# Side-chain chemistry at the interface of a minibinder and a MORN repeat variant

The site on this MORN repeat variant posed a mixed chemical problem. Its strands presented many small polar and charged side chains, while a short helix displayed isoleucine and tryptophan. A binder had to cover nonpolar surface while compensating polar groups for the water it displaced.

Target sequence: MMRITTVLIITMLGLGCQAQKKDKVEKLNVAEFKAKAIVSDGTVSLADGKNVSTKSYGYEYVKDGVSIYTSGDDVSGFVQTETAPLPHMFVEVKWYYPDGTLKSKGASFKKDSFEKGTWTYYDASGNLEKTEDKDAPYQAFPWEKVLEVLKQKNISYEQIEHVGRVSDAKGAFWNIAYMKDKAKHMGESFSIDVKTGQVINVKPMDLTIWLD

Starting binder, with three helices and 64 residues: SKELTKEYKELRKEYKKLKIPPHVAKENLKKAKKLFYNSENYDVEKVIEYIKEKIEKAKKLQKK

Folding the sequences together gives this model.
Amino acid sequence: MMRITTVLIITMLGLGCQAQKKDKVEKLNVAEFKAKAIVSDGTVSLADGKNVSTKSYGYEYVKDGVSIYTSGDDVSGFVQTETAPLPHMFVEVKWYYPDGTLKSKGASFKKDSFEKGTWTYYDASGNLEKTEDKDAPYQAFPWEKVLEVLKQKNISYEQIEHVGRVSDAKGAFWNIAYMKDKAKHMGESFSIDVKTGQVINVKPMDLTIWLD
Amino acid sequence: SKELTKEYKELRKEYKKLKIPPHVAKENLKKAKKLFYNSENYDVEKVIEYIKEKIEKAKKLQKK
Repeated sequence: MMRITTVLIITMLGLGCQAQKKDKVEKLNVAEFKAKAIVSDGTVSLADGKNVSTKSYGYEYVKDGVSIYTSGDDVSGFVQTETAPLPHMFVEVKWYYPDGTLKSKGASFKKDSFEKGTWTYYDASGNLEKTEDKDAPYQAFPWEKVLEVLKQKNISYEQIEHVGRVSDAKGAFWNIAYMKDKAKHMGESFSIDVKTGQVINVKPMDLTIWLD
Repeated sequence: SKELTKEYKELRKEYKKLKIPPHVAKENLKKAKKLFYNSENYDVEKVIEYIKEKIEKAKKLQKK
């Protein structure tokens, strides 16, 4: 059975007065999305450890070379991503409350390990709640410098398995894993100290777990 | 260990037989990889525990 499904993304962009929200709030048309989506039964785990049965929805399509993927459920809400082809390495991400009101938006790395740039958050009434600069703890060694390290090591985008970063009382670090020897499925991981730019903790890793 | 990797691969075959919708399967794989790469010493046991949970939940839903 062929289901010709076009997901219309109704996006009303705008940062309005925080005291009052009008038609400036971005909203997912949840009913329209559900009508087009692939549906399954699933469970969602609540904070107290209890599981709730719910319907899970997903729909993906391509528009002008950009992959648009929406998924979620009535308990947790929905997420939509816009993925342009390489050389674009980041995904535009929008999170929605269950009623379709925009909850947050920003950019995430395509290999799904870190958020980048400014993220914007809204409360359930659609009011701007805060913005956050996800790059702030890492500004001494930004993503562009990480790319230079990858280039110097001759690590292509296709070889990247994971790029993450962490900032805590011990400092700020990038953590990279990549496929070093594809024939043997052997990888390597290393960290970059954000403050010094030093490459540390170089370790081999066995990636045969991902073989089909 | 090689034994754990073999166990995980057998569980993946079982999971694929459950006819999991593509969007659910995509998200579960993403989470499995995050568990692996964020764990100390790239812990296969965490990935095995995760997929066992997903298999169990899927089987319970299909019995309804």

All structures and binding outcomes described here were computed, and none was measured. Each round altered the baseline, the most favorable design up to that point.

## Round 1: K33R and Y37L

In binder helix 2, K33 rested against target W210, while Y37 hydrogen-bonded to target E161 and W210 and packed among E161, H162, A177, M205 and L207. Following K33R and Y37L, predicted binding was reduced, and the pair was discarded. R33 gained a salt bridge to target E161, but L37 reached only H162. Losing the tyrosine's ring and hydroxyl probably outweighed that bridge.

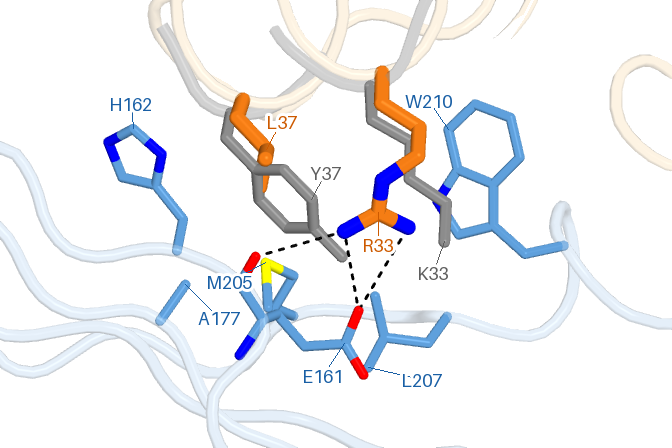
Y37L and K33R near target E161, H162 and W210, with old side chains gray, new ones orange and target residues blue. The close-ups each come from a single predicted structure, whose polar contacts are dashed; the discussion ignores those that don't recur across predictions.

## Round 2: I20V and K33R

Binder loop residue I20 had no persistent target contact, and K33 lay against target W210. The I20V/K33R variant was predicted to be better able to bind and became the baseline. V20 remained unengaged, whereas R33 kept the packing and added a salt bridge to target E161 and a hydrogen bond to its backbone. Binder Y37 also gained packing against target W210. Arginine's branched, hydrogen-donating tip plausibly explained the gain, although neither change was tested alone.

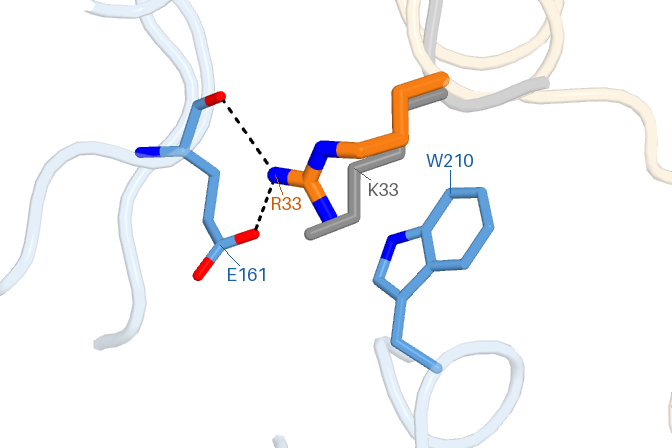
K33R beside target E161 and W210.

## Round 3: H23F and L61A

H23, in binder helix 2, hydrogen-bonded to target S56 and contacted I38, Y57, G58 and Y69. In helix 3, L61 lay against target D41 and G42. Per the model, H23F with L61A probably did not alter affinity, so the baseline stood. F23 packed against target S56, Y57 and Y69 without the hydrogen bond, and A61 grazed target T43. A hydrogen bond from binder K57 to target S45 may have offset the losses.

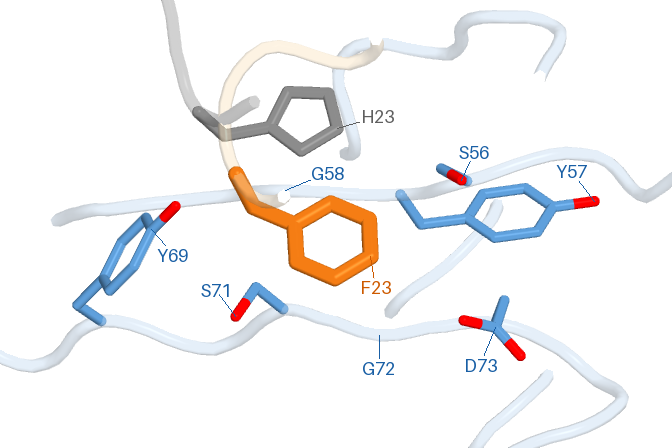
H23F near target S56, Y57 and Y69.

## Round 4: Y37E and Y42K

Binder Y37 bridged target E161 and W210, while Y42, in the following loop, hydrogen-bonded to target S189 and leaned on M205. The Y37E/Y42K variant was dropped, with far worse predicted binding. It could not be placed reliably on the target, leaving its contacts unknown. Charged side chains probably substituted poorly for rings that had both covered target M205.

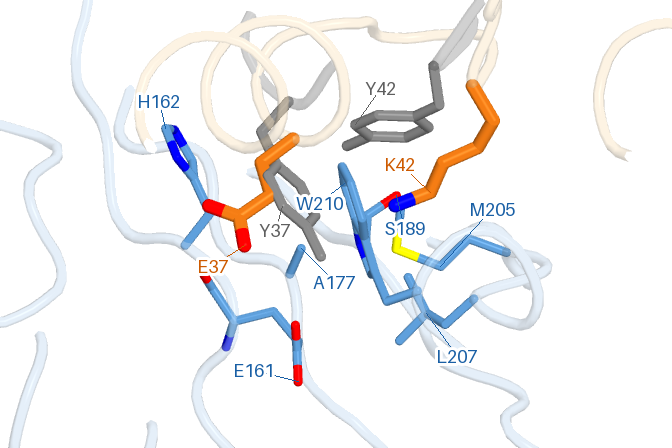
Y37E and Y42K overlaid on the baseline pose near target E161, S189 and M205.

## Round 5: Y8F and F36E

Y8 in binder helix 1 and F36 in helix 2 both covered target I209 and W210, with F36 also reaching target M205. With Y8F and F36E included, the binder was expected to fall far short of the baseline and was set aside. No dependable arrangement emerged. The cost of burying a carboxylate against nonpolar residues made F36E the likelier cause.

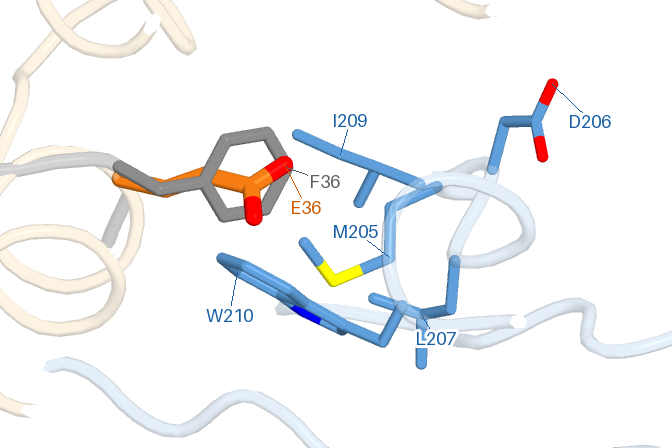
F36E overlaid on the baseline pose near target M205, I209 and W210.

## Round 6: F36L and Y37Q

The neighboring binder rings F36 and Y37 shared target M205 and W210 as packing partners. Following F36L and Y37Q, predicted binding was greatly reduced, and neither was kept. The bound geometry was uncertain. Since both replacements were neutral, the result suggested that ring size and shape mattered here even without an added charge.

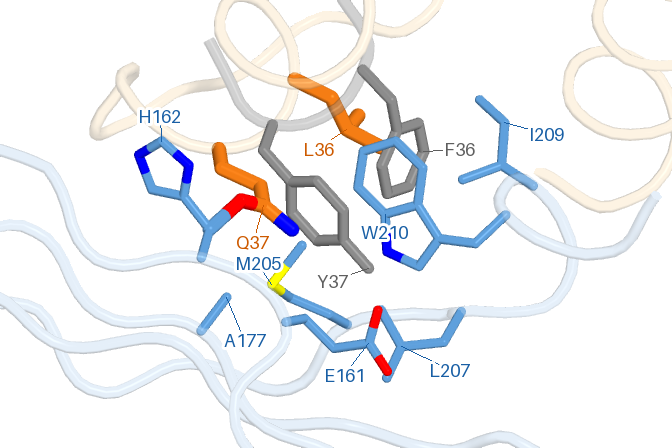
Y37Q and F36L near target E161, M205, I209 and W210.

## Round 7: Y8F and K16L

In binder helix 1, Y8 touched target I209 and W210, and K16 formed a salt bridge with target D212. The Y8F/K16L variant was predicted to be about as able to bind and was not adopted. F8 preserved the packing, implying a dispensable hydroxyl and pointing further to F36E in round 5. L16 lost the bridge, perhaps balanced by new links from binder K30 and N41 to target D112 and K203, respectively.

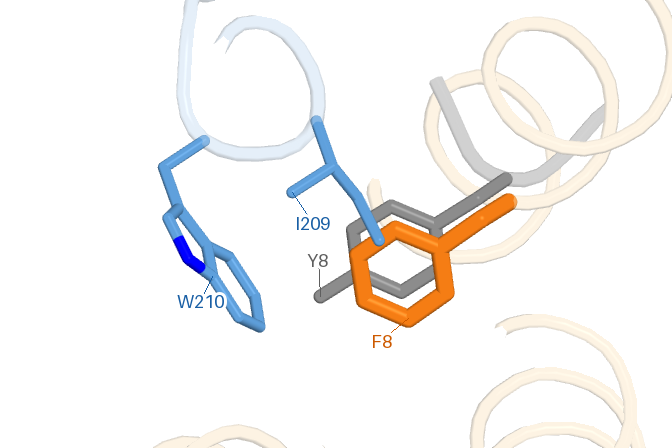
Y8F beside target I209 and W210.

## Round 8: E27R, Y37R and Y42N

E27, in binder helix 2, only brushed target Y69 and S71, whereas Y37 and Y42 engaged the target patch around E161, S189 and M205. Per the model, E27R, Y37R and Y42N together probably lowered affinity sharply, and they were rejected. No trustworthy complex was available to interpret. Arginine could in principle pair with target E161, but any such attraction apparently failed to replace the tyrosines.

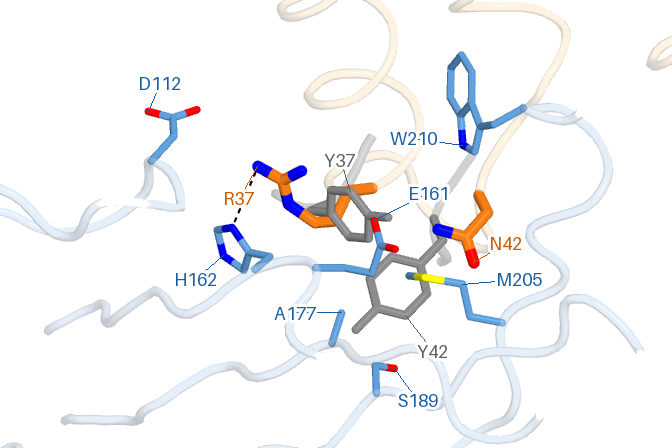
Y37R and Y42N near target E161, S189, M205 and W210.

## Round 9: R12S and K57R

R12, in binder helix 1, formed a salt bridge with target D212, and K57, in helix 3, skimmed target S45. The R12S/K57R variant brought no clear predicted gain or loss, leaving the baseline in place. S12 disengaged, R57 hydrogen-bonded to target T43, and binder K30 paired with target D112. The original bridge was presumably either minor or compensated.

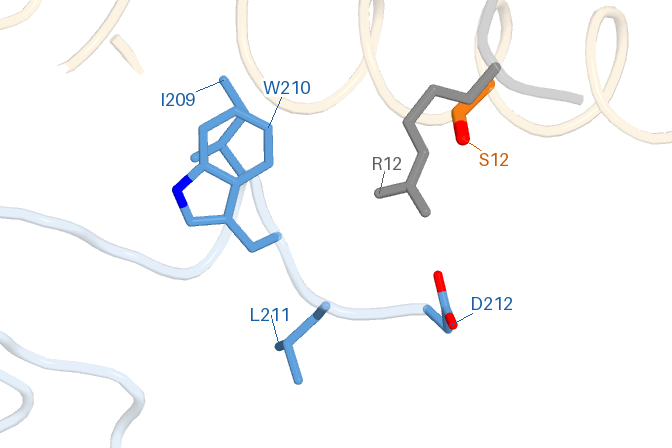
R12S near target L211 and D212.

## Round 10: R12Q and Y42H

Binder R12 paired with target D212, while Y42 contacted target S189 and M205. With R12Q and Y42H included, predicted binding tracked the baseline closely, and neither was retained. Q12 made only glancing contact with target L211. H42 lost target S189 but stayed against M205, suggesting that a ring at this position mattered more than the hydrogen bond.

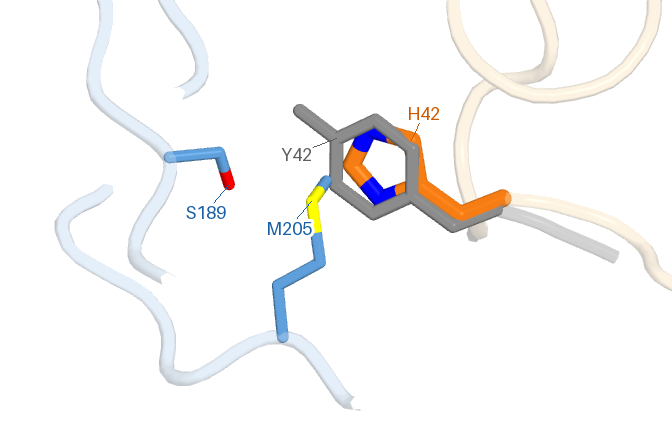
Y42H beside target S189 and M205.

## Round 11: K26R, E27A and Y37N

In binder helix 2, K26 paired with target E60 and lay against Y69, E27 was peripheral, and Y37 bridged target E161 and W210. Following K26R, E27A and Y37N, modelled binding was reduced, so the baseline remained. R26 hydrogen-bonded to target Y69 without the salt bridge, A27 made no lasting contact, and N37 retained only target H162. Binder H23 also lost contacts. The smaller side chain at position 37 was again a likely contributor.

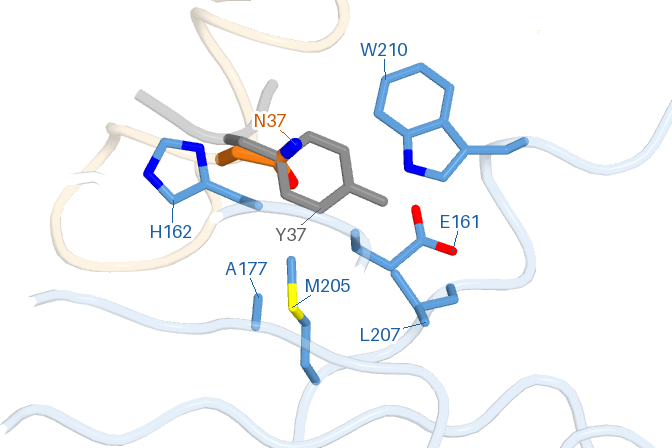
Y37N near target E161, H162 and W210.

## Round 12: K16R and R33T

Binder K16 paired with target D212, and R33 held the side chain and backbone of target E161 while touching W210. The K16R/R33T variant was predicted to be less able to bind and was discarded. R16 preserved its bridge, but T33 kept only target W210. Threonine, short and uncharged, probably could not engage target E161, consistent with the reading of round 2.

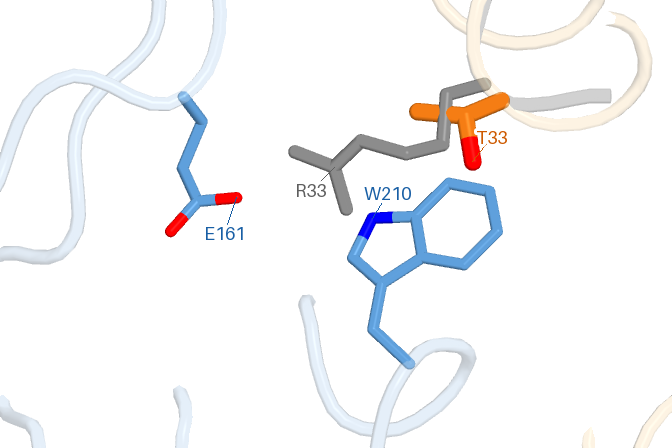
R33T beside target E161 and W210.

## Round 13: T5I and N38D

T5, in binder helix 1, rested on target I209, and N38, in helix 2, lay at the edge of target H162. Per the model, T5I with N38D probably boosted affinity, and both entered the baseline. I5 packed against target D206 as well as I209, while D38 remained marginal. A larger nonpolar surface at position 5 was a plausible cause, although an electrostatic contribution from the aspartate could not be excluded.

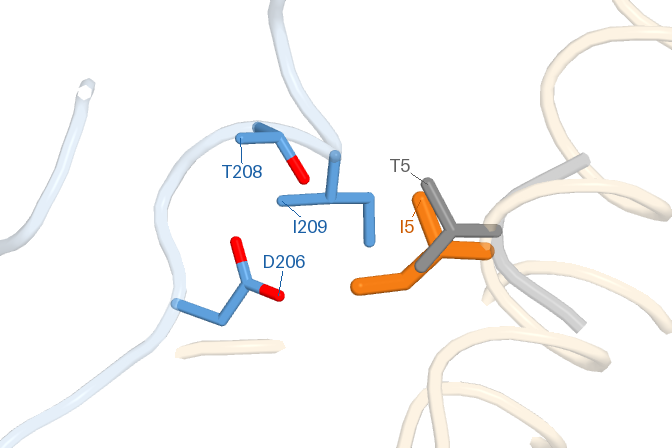
T5I near target D206, T208 and I209.

## Round 14: K16R, P21S and L61A

Binder K16 paired with target D212, loop residue P21 touched target S40, and L61 touched target D41. The K16R/P21S/L61A variant was kept as the new baseline, with better predicted binding.

The binder shifted on the target. S21 packed against target G42, hydrogen-bonded to S56 and D73, and joined binder K19 in backbone-to-backbone bonding with target T43. R16 kept its bridge, A61 met target T43 and N51, and binder K2 paired with target D206, while binder Y8 and H23 lost some contacts. Serine offers a backbone NH and a hydroxyl that proline lacks, which probably suited these polar strands, although its contribution was not isolated.

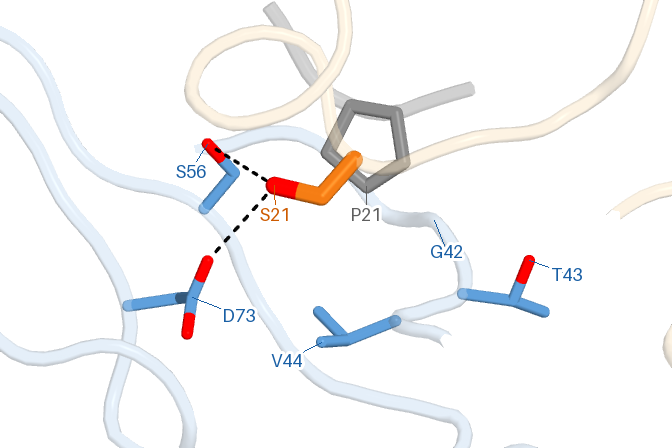
P21S near target T43, S56 and D73, with the earlier binder overlaid on the new pose.

## Round 15: H23F and V24I

Binder H23 now packed against target S71 and G72 and hydrogen-bonded to S71 and, through its backbone, S56. Its helix 2 neighbor V24 touched target V44. With H23F and V24I included, the binder was expected to roughly match the baseline, which was retained. F23 kept the packing without the hydrogen bonds, and I24 scarcely reached target V44. As in round 3, either ring appeared adequate.

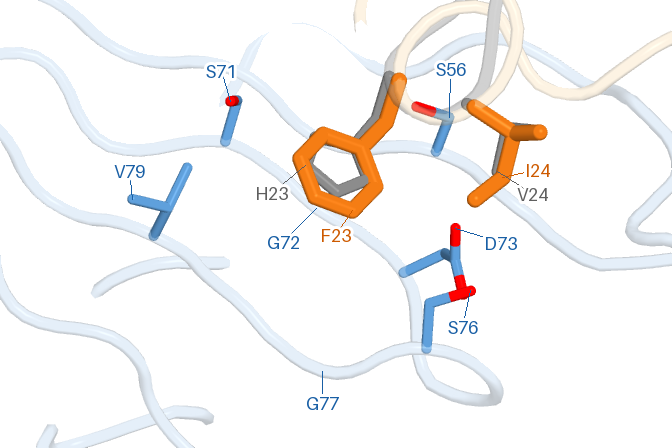
H23F and V24I near target S56, S71 and G72.

## Round 16: V20S, S21F and Y37K

Binder V20 lightly contacted target G42 and T43, S21 bonded to target T43, S56 and D73, and Y37 still bridged target E161 and W210. Following V20S, S21F and Y37K, predicted binding was greatly reduced, and the changes were rejected. The binder's placement was unresolved. Phenylalanine may have crowded the polar loop contact while lysine removed aromatic packing, but these effects could not be separated.

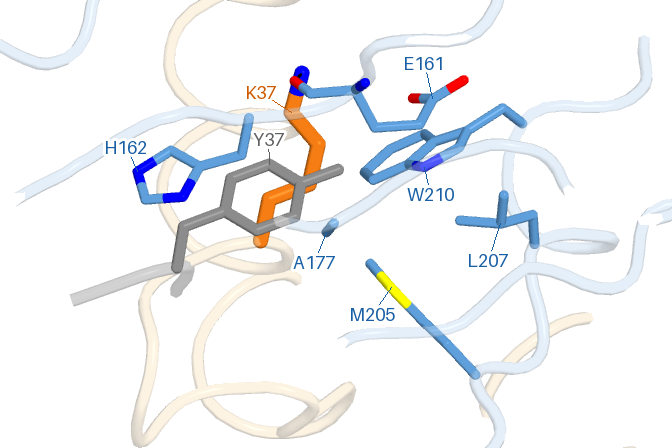
Y37K near target E161, M205 and W210.

## The resulting design and the target's preferences

The best design came from round 14 and carried T5I, K16R, I20V, P21S, K33R, N38D and L61A. It was predicted to bind far better than the starting binder, with a confidently modelled interface.

Final sequence: SKELIKEYKELRKEYRKLKVSPHVAKENLKKARKLFYDSENYDVEKVIEYIKEKIEKAKKAQKK

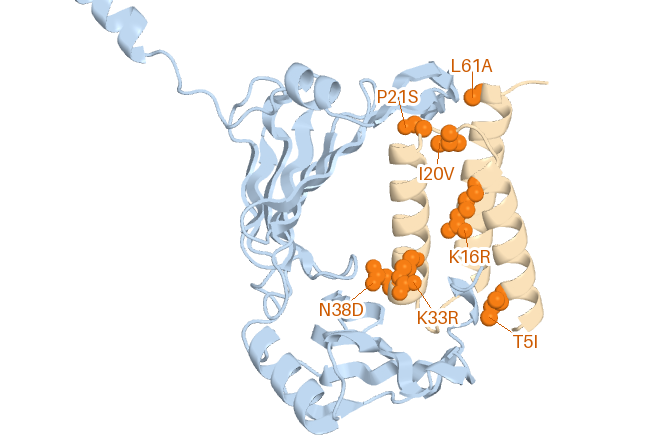
The final complex, with the target pale blue, the binder pale orange and side chains differing from the start as orange spheres.

The predictions favored an aromatic center, with binder F36 covering target M205, I209 and W210, and binder Y37 combining packing with hydrogen bonds to target E161 and W210. Every variant lacking either residue fared worse, although each also carried other changes. Around this center, the favored designs had arginine at binder position 33 to reach target E161, isoleucine at 5 against target I209, and serine at 21 to bond with target T43, S56 and D73.

Alternative rings were tolerated at binder positions 8, 23 and 42, as was losing the salt bridge from either position 12 or 16 to target D212. The predictions argued against charged or smaller nonaromatic side chains at binder positions 36 and 37, a short one at 33 and, more tentatively, a bulky one at 21.